A nanobody against a DNA-binding response regulator

The target is a DNA-binding response regulator from Gammaproteobacteria, possibly a single domain of it: MTSAVAAPRILVVDDHRKIRDPLAVYLRRHEFEVRTAEDAAGMWQLLRQQAFDVIVLDVMLPDGDGFELCSRLHRREKIPVILLTARDTCADRVRGLDIGADDYVTKPFEPRELVGYVGAALA

The starting nanobody, numbered sequentially along its chain, is: QVQLQESGGGLVQAGGSLRLSCKASGITLSTYINTWYRQAPGKERELVALIFQSGFTLTVDSVKGRFTISRDNVQNTVYLEMNNLKPEDTAVYYCNAFNEATKEDYWGQGTQVTVSS

Predicted starting complex, target first:
């Protein structure tokens, strides 16, 4: 195994630049390689182009439902998925657990909170 | 109604300093992520620095060590202290207040910063 020194590769999918940009800045400072997509189509395109170690996925995308996308990813890939959700309601938590999401982050959040979730998902 | 009012821009020599201010009315800035963006002619608007509700700050690498963002919750004002300015810092600087949970997204009018060599 010769890729142990390679930075973990994180895909951040969120349609708000004001979420994507700060996350990318902070994650890169923590030695992660980060790519971003603004919608589900962009996510699938990047997944076809390269491998990722963790996906951070917004539930509300303009062209898709993050819960449904997480379910499709879980069936096809072994990549951990962290969902970003606007509310931490009981219904949303139950649905996420039913589809196999690895964790949730409620908005608003700070990038330093997400680093912890990403680290846990990589372990 | 919500207004973000930027001030403190202007013409300055390279190596100089400016302090930008963004005073808010109609909202409490500390309940939003407060961000300074800048846009140079012909370029996309880019992130410069931001301060979270908690007071946690981030500054992009190109200005790290030279620019500092801060917030005065009593005056409901966000600042951008800019030191050791360079010609490449020339841009219109915009103040933004954003809350992702509510989708509230407020922008100031922009203030011009011009750094002469």
């Amino acid at each position: 195994m010769t890729s142990a020194v390679a930075a973990p590769r994180i895909l951040v999918v969120d349609d708000h630049r004001k979420i994507r940009d700060p996350l990318a800045v902070y994650l890169r400072r923590h030695e992660f390689e980060v790519r971003t997509a603004e919608d589900a189509a962009g996510m699938w395109q990047l997944l076809r182009q390269q491998a990722f170690d963790v996906i951070v996925l917004d539930v509300m995308l303009p062209d898709g439902d993050g819960f449904e996308l997480c379910s499709r990813l879980h069936r096809r890939e072994k990549i951990p998925v962290i969902l970003l959700t606007a509310r931490d309601t009981c219904a949303d938590r139950v649905r996420g657990l039913d589809i196999g999401a690895d964790d949730y982050v409620t908005k608003p959040f700070e990038p330093r909170e997400l680093v912890g979730y990403v680290g846990a998902a990589l372990a | 109604q919500v207004q973000l009012q930027e001030s403190g821009g202007g013409l300055v020599q390279a190596g100089g300093s400016l302090r930008l201010s963004c005073k808010a009315s109609g909202i409490t800035l500390s309940t939003y992520i407060n961000t300074w963006y800048r846009q140079a002619p012909g370029k996309e608007r880019e992130l410069v620095a931001l301060i979270f509700q908690s007071g946690f700050t981030l500054t992009v690498d190109s200005v790290k060590g030279r620019f500092t963002i801060s917030r005065d919750n009593v005056q409901n004002t966000v600042y951008l202290e800019m030191n050791n300015l360079k010609p490449e810092d020339t841009a219109v600087y915009y103040c933004n207040a954003f809350n992702e949970a509510t989708k509230e997204d407020y922008w100031g009018q922009g203030t011009q910063v011009t750094v002469s060599s």

Every structure and outcome here comes from computation, so the rankings reflect predicted interfaces rather than measured affinities.

1. Problem: How does the starting design fare with T59E/E100L, in CDR2 and CDR3? Solution: It ranks far lower, so the start remains the current lead. Originally, T59 hydrogen-bonds through its backbone to target R29, while E100 lies against target I19 and forms a salt bridge with K107. Leucine cannot keep that bridge, and E59 adds charge beside the binder's D61. The candidate has no reliable binding pose, and either swap could be responsible.

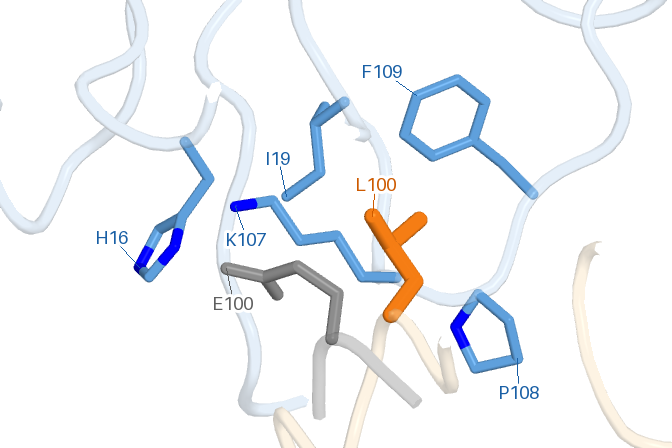
E100L near target I19, K107 and P108, with the old side chain gray, the new one orange and target residues blue. The close-ups each come from a single predicted structure, whose polar contacts are dashed; only those that persist from model to model count as bonds in the text.

2. Problem: What follows from F56Q/F98W, again in CDR2 and CDR3? Solution: Predicted affinity is lower. In the current lead, F56 rests against target Y26 and R112, and F98 against K18. Glutamine gives up an aromatic face and tryptophan enlarges one, but with no trustworthy pose their effects cannot be separated.

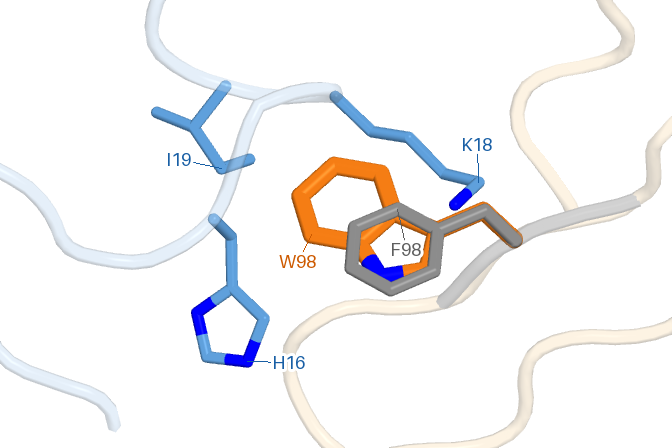
F98W overlaid on the earlier pose, with target H16, K18 and I19.

3. Problem: What about F98N alone? Solution: This swap is expected to reduce affinity. Phenylalanine can cover the hydrocarbon stem of target K18, whereas asparagine is small and polar. Lost nonpolar packing is a plausible cause, though the candidate's placement is uncertain.

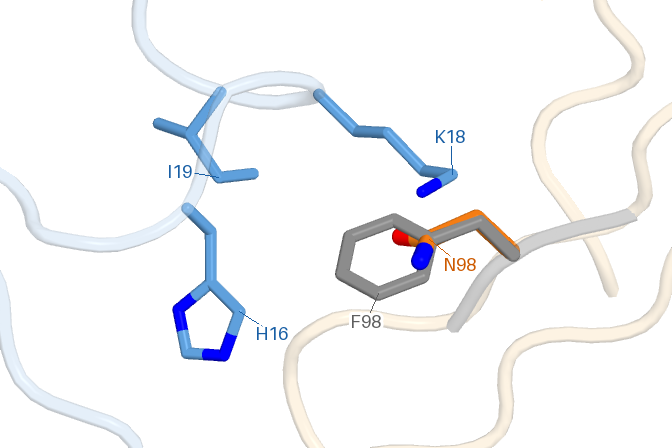
F98N overlaid on the earlier pose, with target H16, K18 and I19.

4. Problem: Where does T59I/E100Y rank? Solution: Far below the current lead, and without a dependable pose. Tyrosine, like leucine, cannot form E100's salt bridge to target K107. Position 59 reaches target R29 through its backbone, but a new side chain could still shift the strand. Both candidates altering this pair leave the cause unresolved.

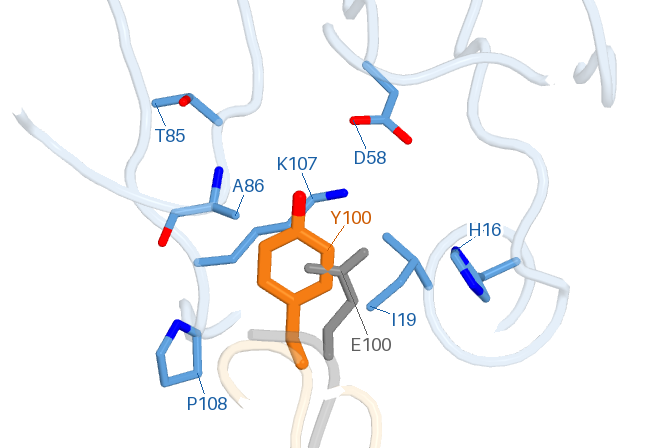
E100Y overlaid on the earlier pose, with target I19, A86, K107 and P108.

5. Problem: How does S54R/D105E, in CDR2 and CDR3, compare? Solution: Predicted affinity is about the same, and the current lead stays. S54 hydrogen-bonds to target E110 and R112, whereas R54 forms a salt bridge with E113. E105 keeps D105's salt bridge to target K18 but not its packing. Elsewhere, binder Y37 and F56 gain contacts, while R45 loses its backbone hydrogen bond to target R17. The gains and losses may simply cancel.

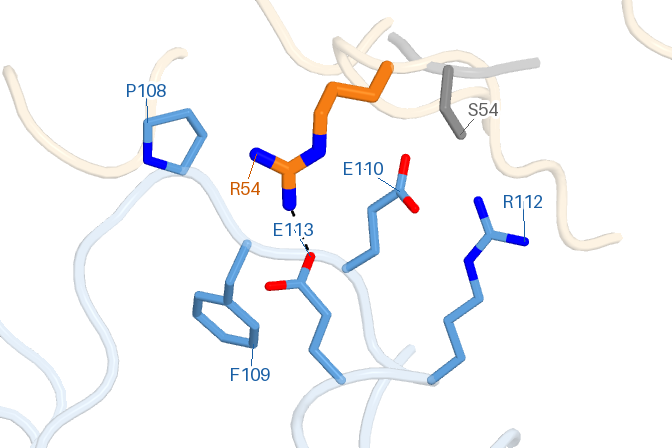
S54R with target E110, R112 and E113.

6. Problem: What does F56L do in CDR2? Solution: The candidate ranks lower. Leucine is still hydrophobic, but lacks the flat ring that F56 sets against target Y26 and R112. Although no convincing pose emerges, this result and candidate 2 are both consistent with a preference for an aromatic side chain here.

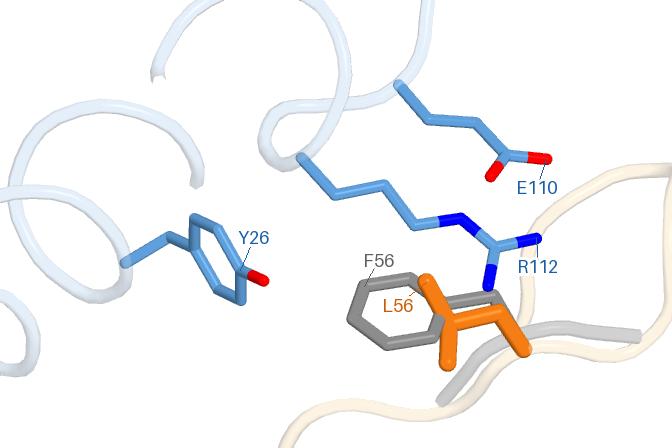
F56L overlaid on the earlier pose, with target Y26, E110 and R112.

7. Problem: What is the effect of A101L in CDR3? Solution: It is expected to enhance affinity, and the candidate becomes the current lead. A101 only grazes target P108, while leucine reaches A86, K107 and P108. The longer nonpolar side chain probably covers loop surface that alanine leaves exposed. Binder Y37 also settles against target K18, as D105 loses its packing there.

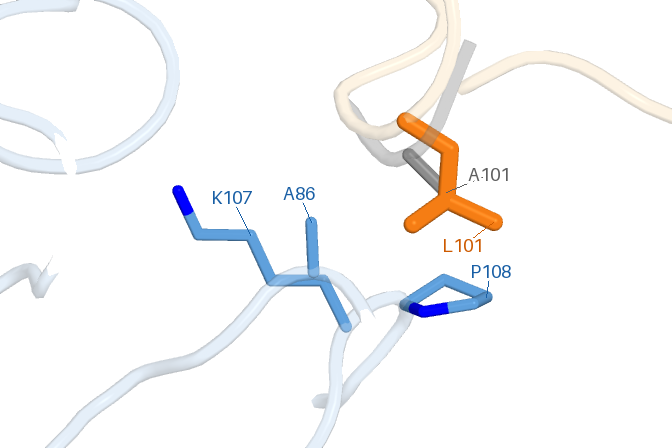
A101L with target A86, K107 and P108.

8. Problem: With L101 in place, how does Q53E in CDR2 fare? Solution: The ranking is essentially unchanged, and the swap is not kept. Glutamine and glutamate both merely brush target P108, so the added charge seems to have little to act on.

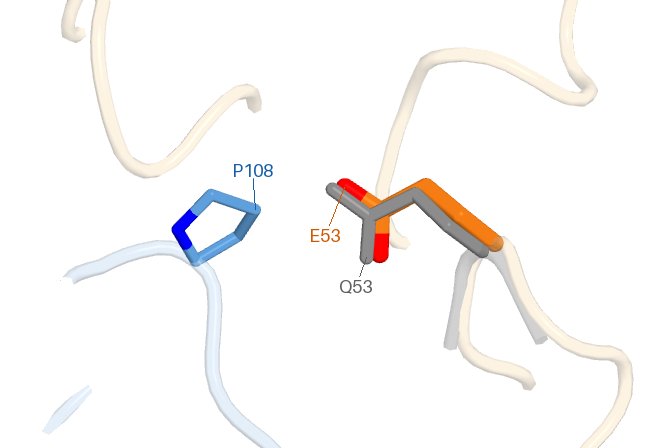
Q53E with target P108.

9. Problem: What comes of N96A/E100Q, both in CDR3? Solution: Predicted affinity is higher, and both swaps join the current lead. A96 largely gives up N96's packing against target K18. E100, modelled at this stage against target I19 and P108, gives way to a glutamine that lies on P108 and F109 and hydrogen-bonds to the F109 backbone. Its amide can donate a hydrogen bond, which a carboxylate cannot. Binder Y37 also gains a hydrogen bond to target D21, and D105 packs against K18 again. Neither swap is tested alone, so the credit belongs to the pair.

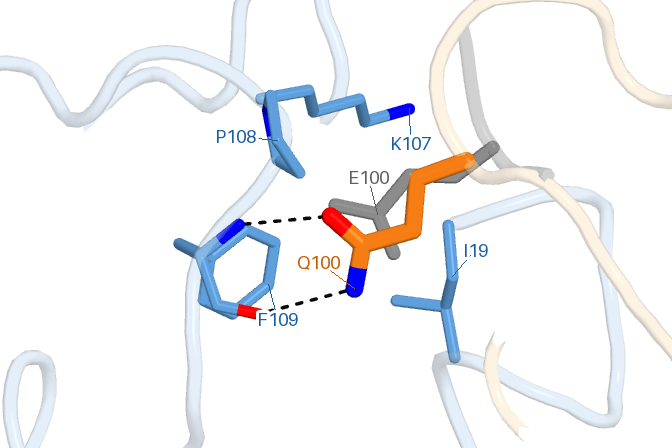
E100Q with target I19, K107, P108 and F109.

10. Problem: How does F52Y in CDR2 compare? Solution: It ranks higher and is carried into the current lead. Both rings sit against target E110 and P111. A hydroxyl may suit this partly polar surface, but no new hydrogen bond appears, and the contacts do not explain the gain.

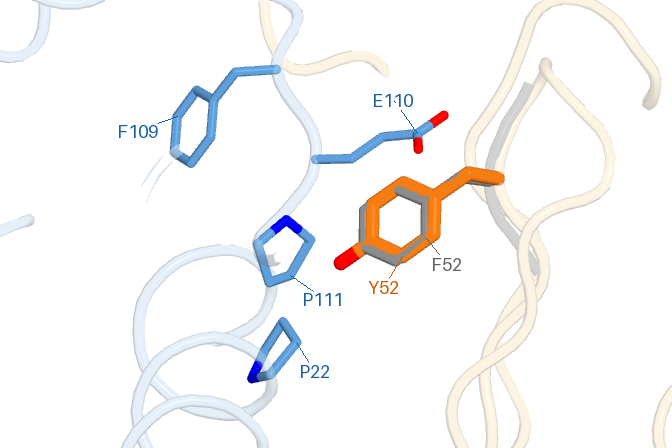
F52Y with target P22, E110 and P111.

11. Problem: What does F98W do alone, on the current lead? Solution: Predicted affinity hardly moves, and F98 stays. Phenylalanine now touches target H16, K18 and I19, and tryptophan keeps K18 and I19. Binder Y37 and R45 lose their contacts with target R17, and Y37 its hydrogen bond to D21. Set beside F98N, this suggests that the site wants a large nonpolar face but gains nothing from extra bulk. It also points toward F56Q as the problem in candidate 2, although the backgrounds differ.

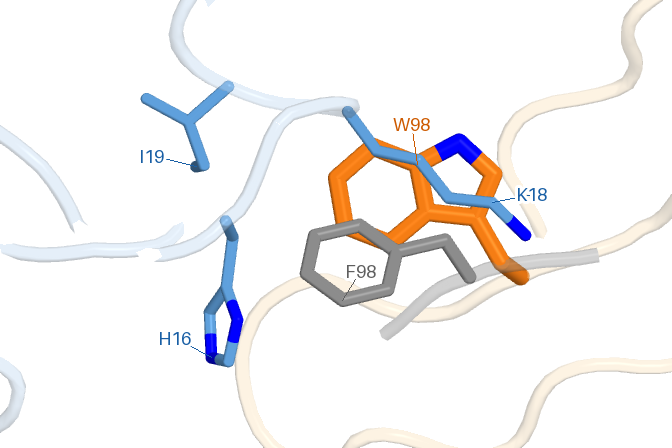
F98W with target H16, K18 and I19.

12. Problem: What happens with A97T at the base of CDR3? Solution: The candidate ranks level with the current lead and is set aside. A97 scarcely meets target K18, whereas T97 and binder Y106 both form backbone hydrogen bonds to it. Extra bonds to a flexible lysine may do little more than replace bonds to water.

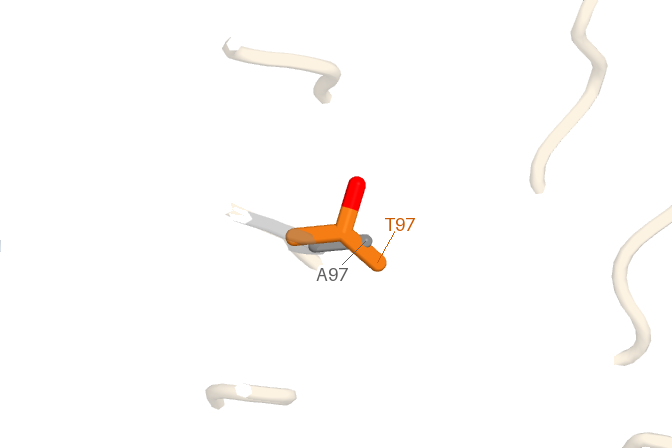
A97T, with no target residue near enough to be drawn.

13. Problem: Where does S54T/A96N, which restores the original residue 96, rank? Solution: About level, so neither swap is kept. T54 retains serine's hydrogen bond to target E110 and adds packing there, N96 rests on K18 again, and F56 reaches P111. Binder Y37 and R45 lose the same contacts as in candidate 11. The tie hints that Q100 matters more than A96 in candidate 9, though T54 could mask a cost.

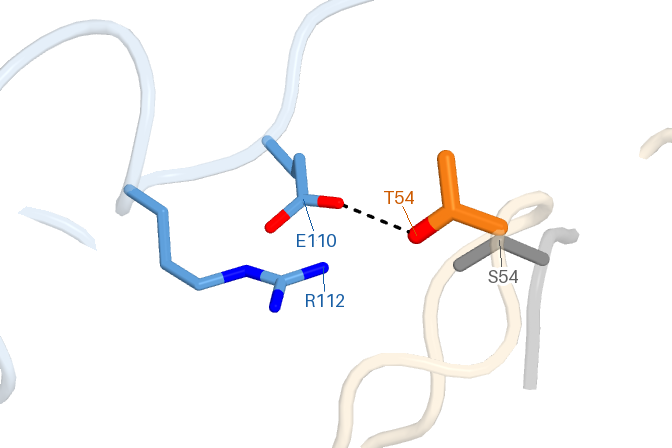
S54T with target E110 and R112.

14. Problem: What does T31N/Q53E, in CDR1 and CDR2, bring? Solution: No real change in predicted affinity, and the current lead stands. Neither residue at 31 makes lasting contact with the target, and E53 just skims target P108. Binder K103 gains a hydrogen bond to the backbone of target M60, while Q100 loses its packing on F109. Both swapped positions appear peripheral.

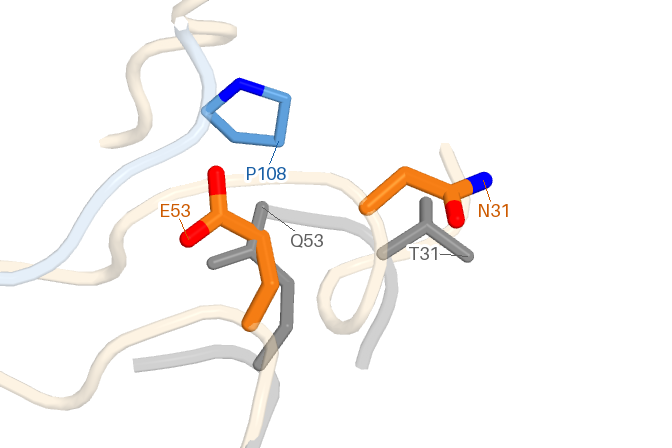
T31N/Q53E with target P108.

15. Problem: How does Q100V/D105Y in CDR3 fare? Solution: Predicted affinity is far lower, and no reliable pose is found. Q100 lies against target I19, K107, P108 and F109 and hydrogen-bonds to the F109 backbone, which valine's short nonpolar side chain cannot do. Tyrosine removes the charge behind D105's salt bridge to target K18. Either loss, or both, could explain the drop.

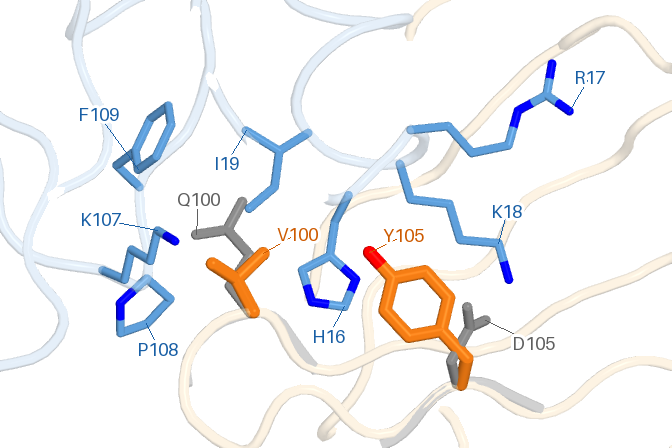
Q100V/D105Y overlaid on the earlier pose, with target K18, I19, K107 and F109.

16. Problem: What results from Y52R/L58D in CDR2? Solution: The candidate ranks far lower, with no credible pose, and is dropped. Y52 covers target E110 and P111, and L58 sits on the helix face formed by P22, V25 and Y26. Arginine might pair with E110 but gives up the ring, and aspartate brings charge to a largely nonpolar patch. Either could disrupt the packing.

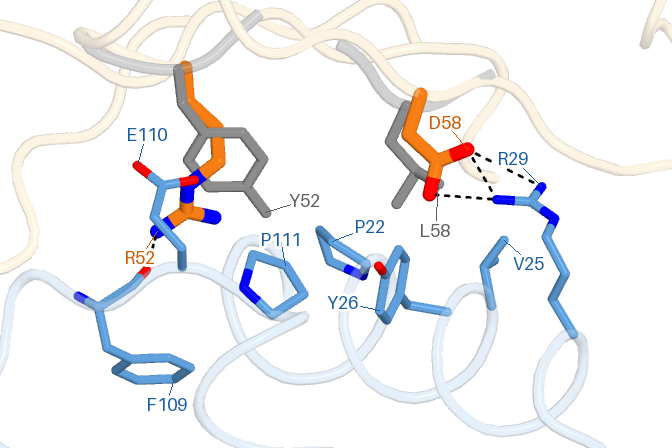
Y52R/L58D with target P22, V25, Y26, E110 and P111.

The best design overall is candidate 10, which carries F52Y/N96A/E100Q/A101L. It ranks far higher than the start, with a moderately confident predicted interface.

Its sequence is: QVQLQESGGGLVQAGGSLRLSCKASGITLSTYINTWYRQAPGKERELVALIYQSGFTLTVDSVKGRFTISRDNVQNTVYLEMNNLKPEDTAVYYCAAFNQLTKEDYWGQGTQVTVSS

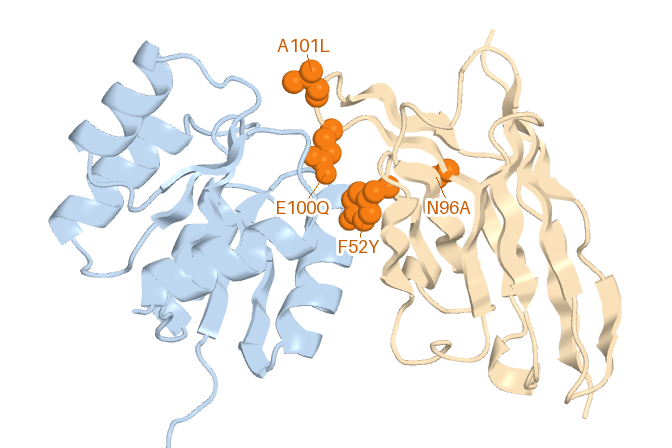
The final complex, with the target pale blue, the binder pale orange and side chains that differ from the start as orange spheres.

What does this target want from a binder? In CDR2, the predictions favor tyrosine at 52 against target E110 and P111, and an aromatic ring at 56 against Y26 and R112. Leucine at 58 suits target P22, V25 and Y26, although it is never swapped alone. In CDR3, they favor an aromatic at 98 over target K18 and I19, glutamine at 100 reaching the F109 backbone, leucine at 101 against A86, and an acid at 105 paired with K18. The modelled framework contributes too, with Y37 hydrogen-bonded to target D21, L47 on D21 and P22, W107 on K18, and D61 paired with R29. Binder positions 31, 53, 54, 96 and 97 appear tolerant of the residues tried.

The predictions argue against giving up the rings at 56 and 98. With less certainty, because the swaps come in pairs, they also disfavor hydrophobic residues at 100, replacing T59, removing the acid at 105, and placing charges at 52 and 58.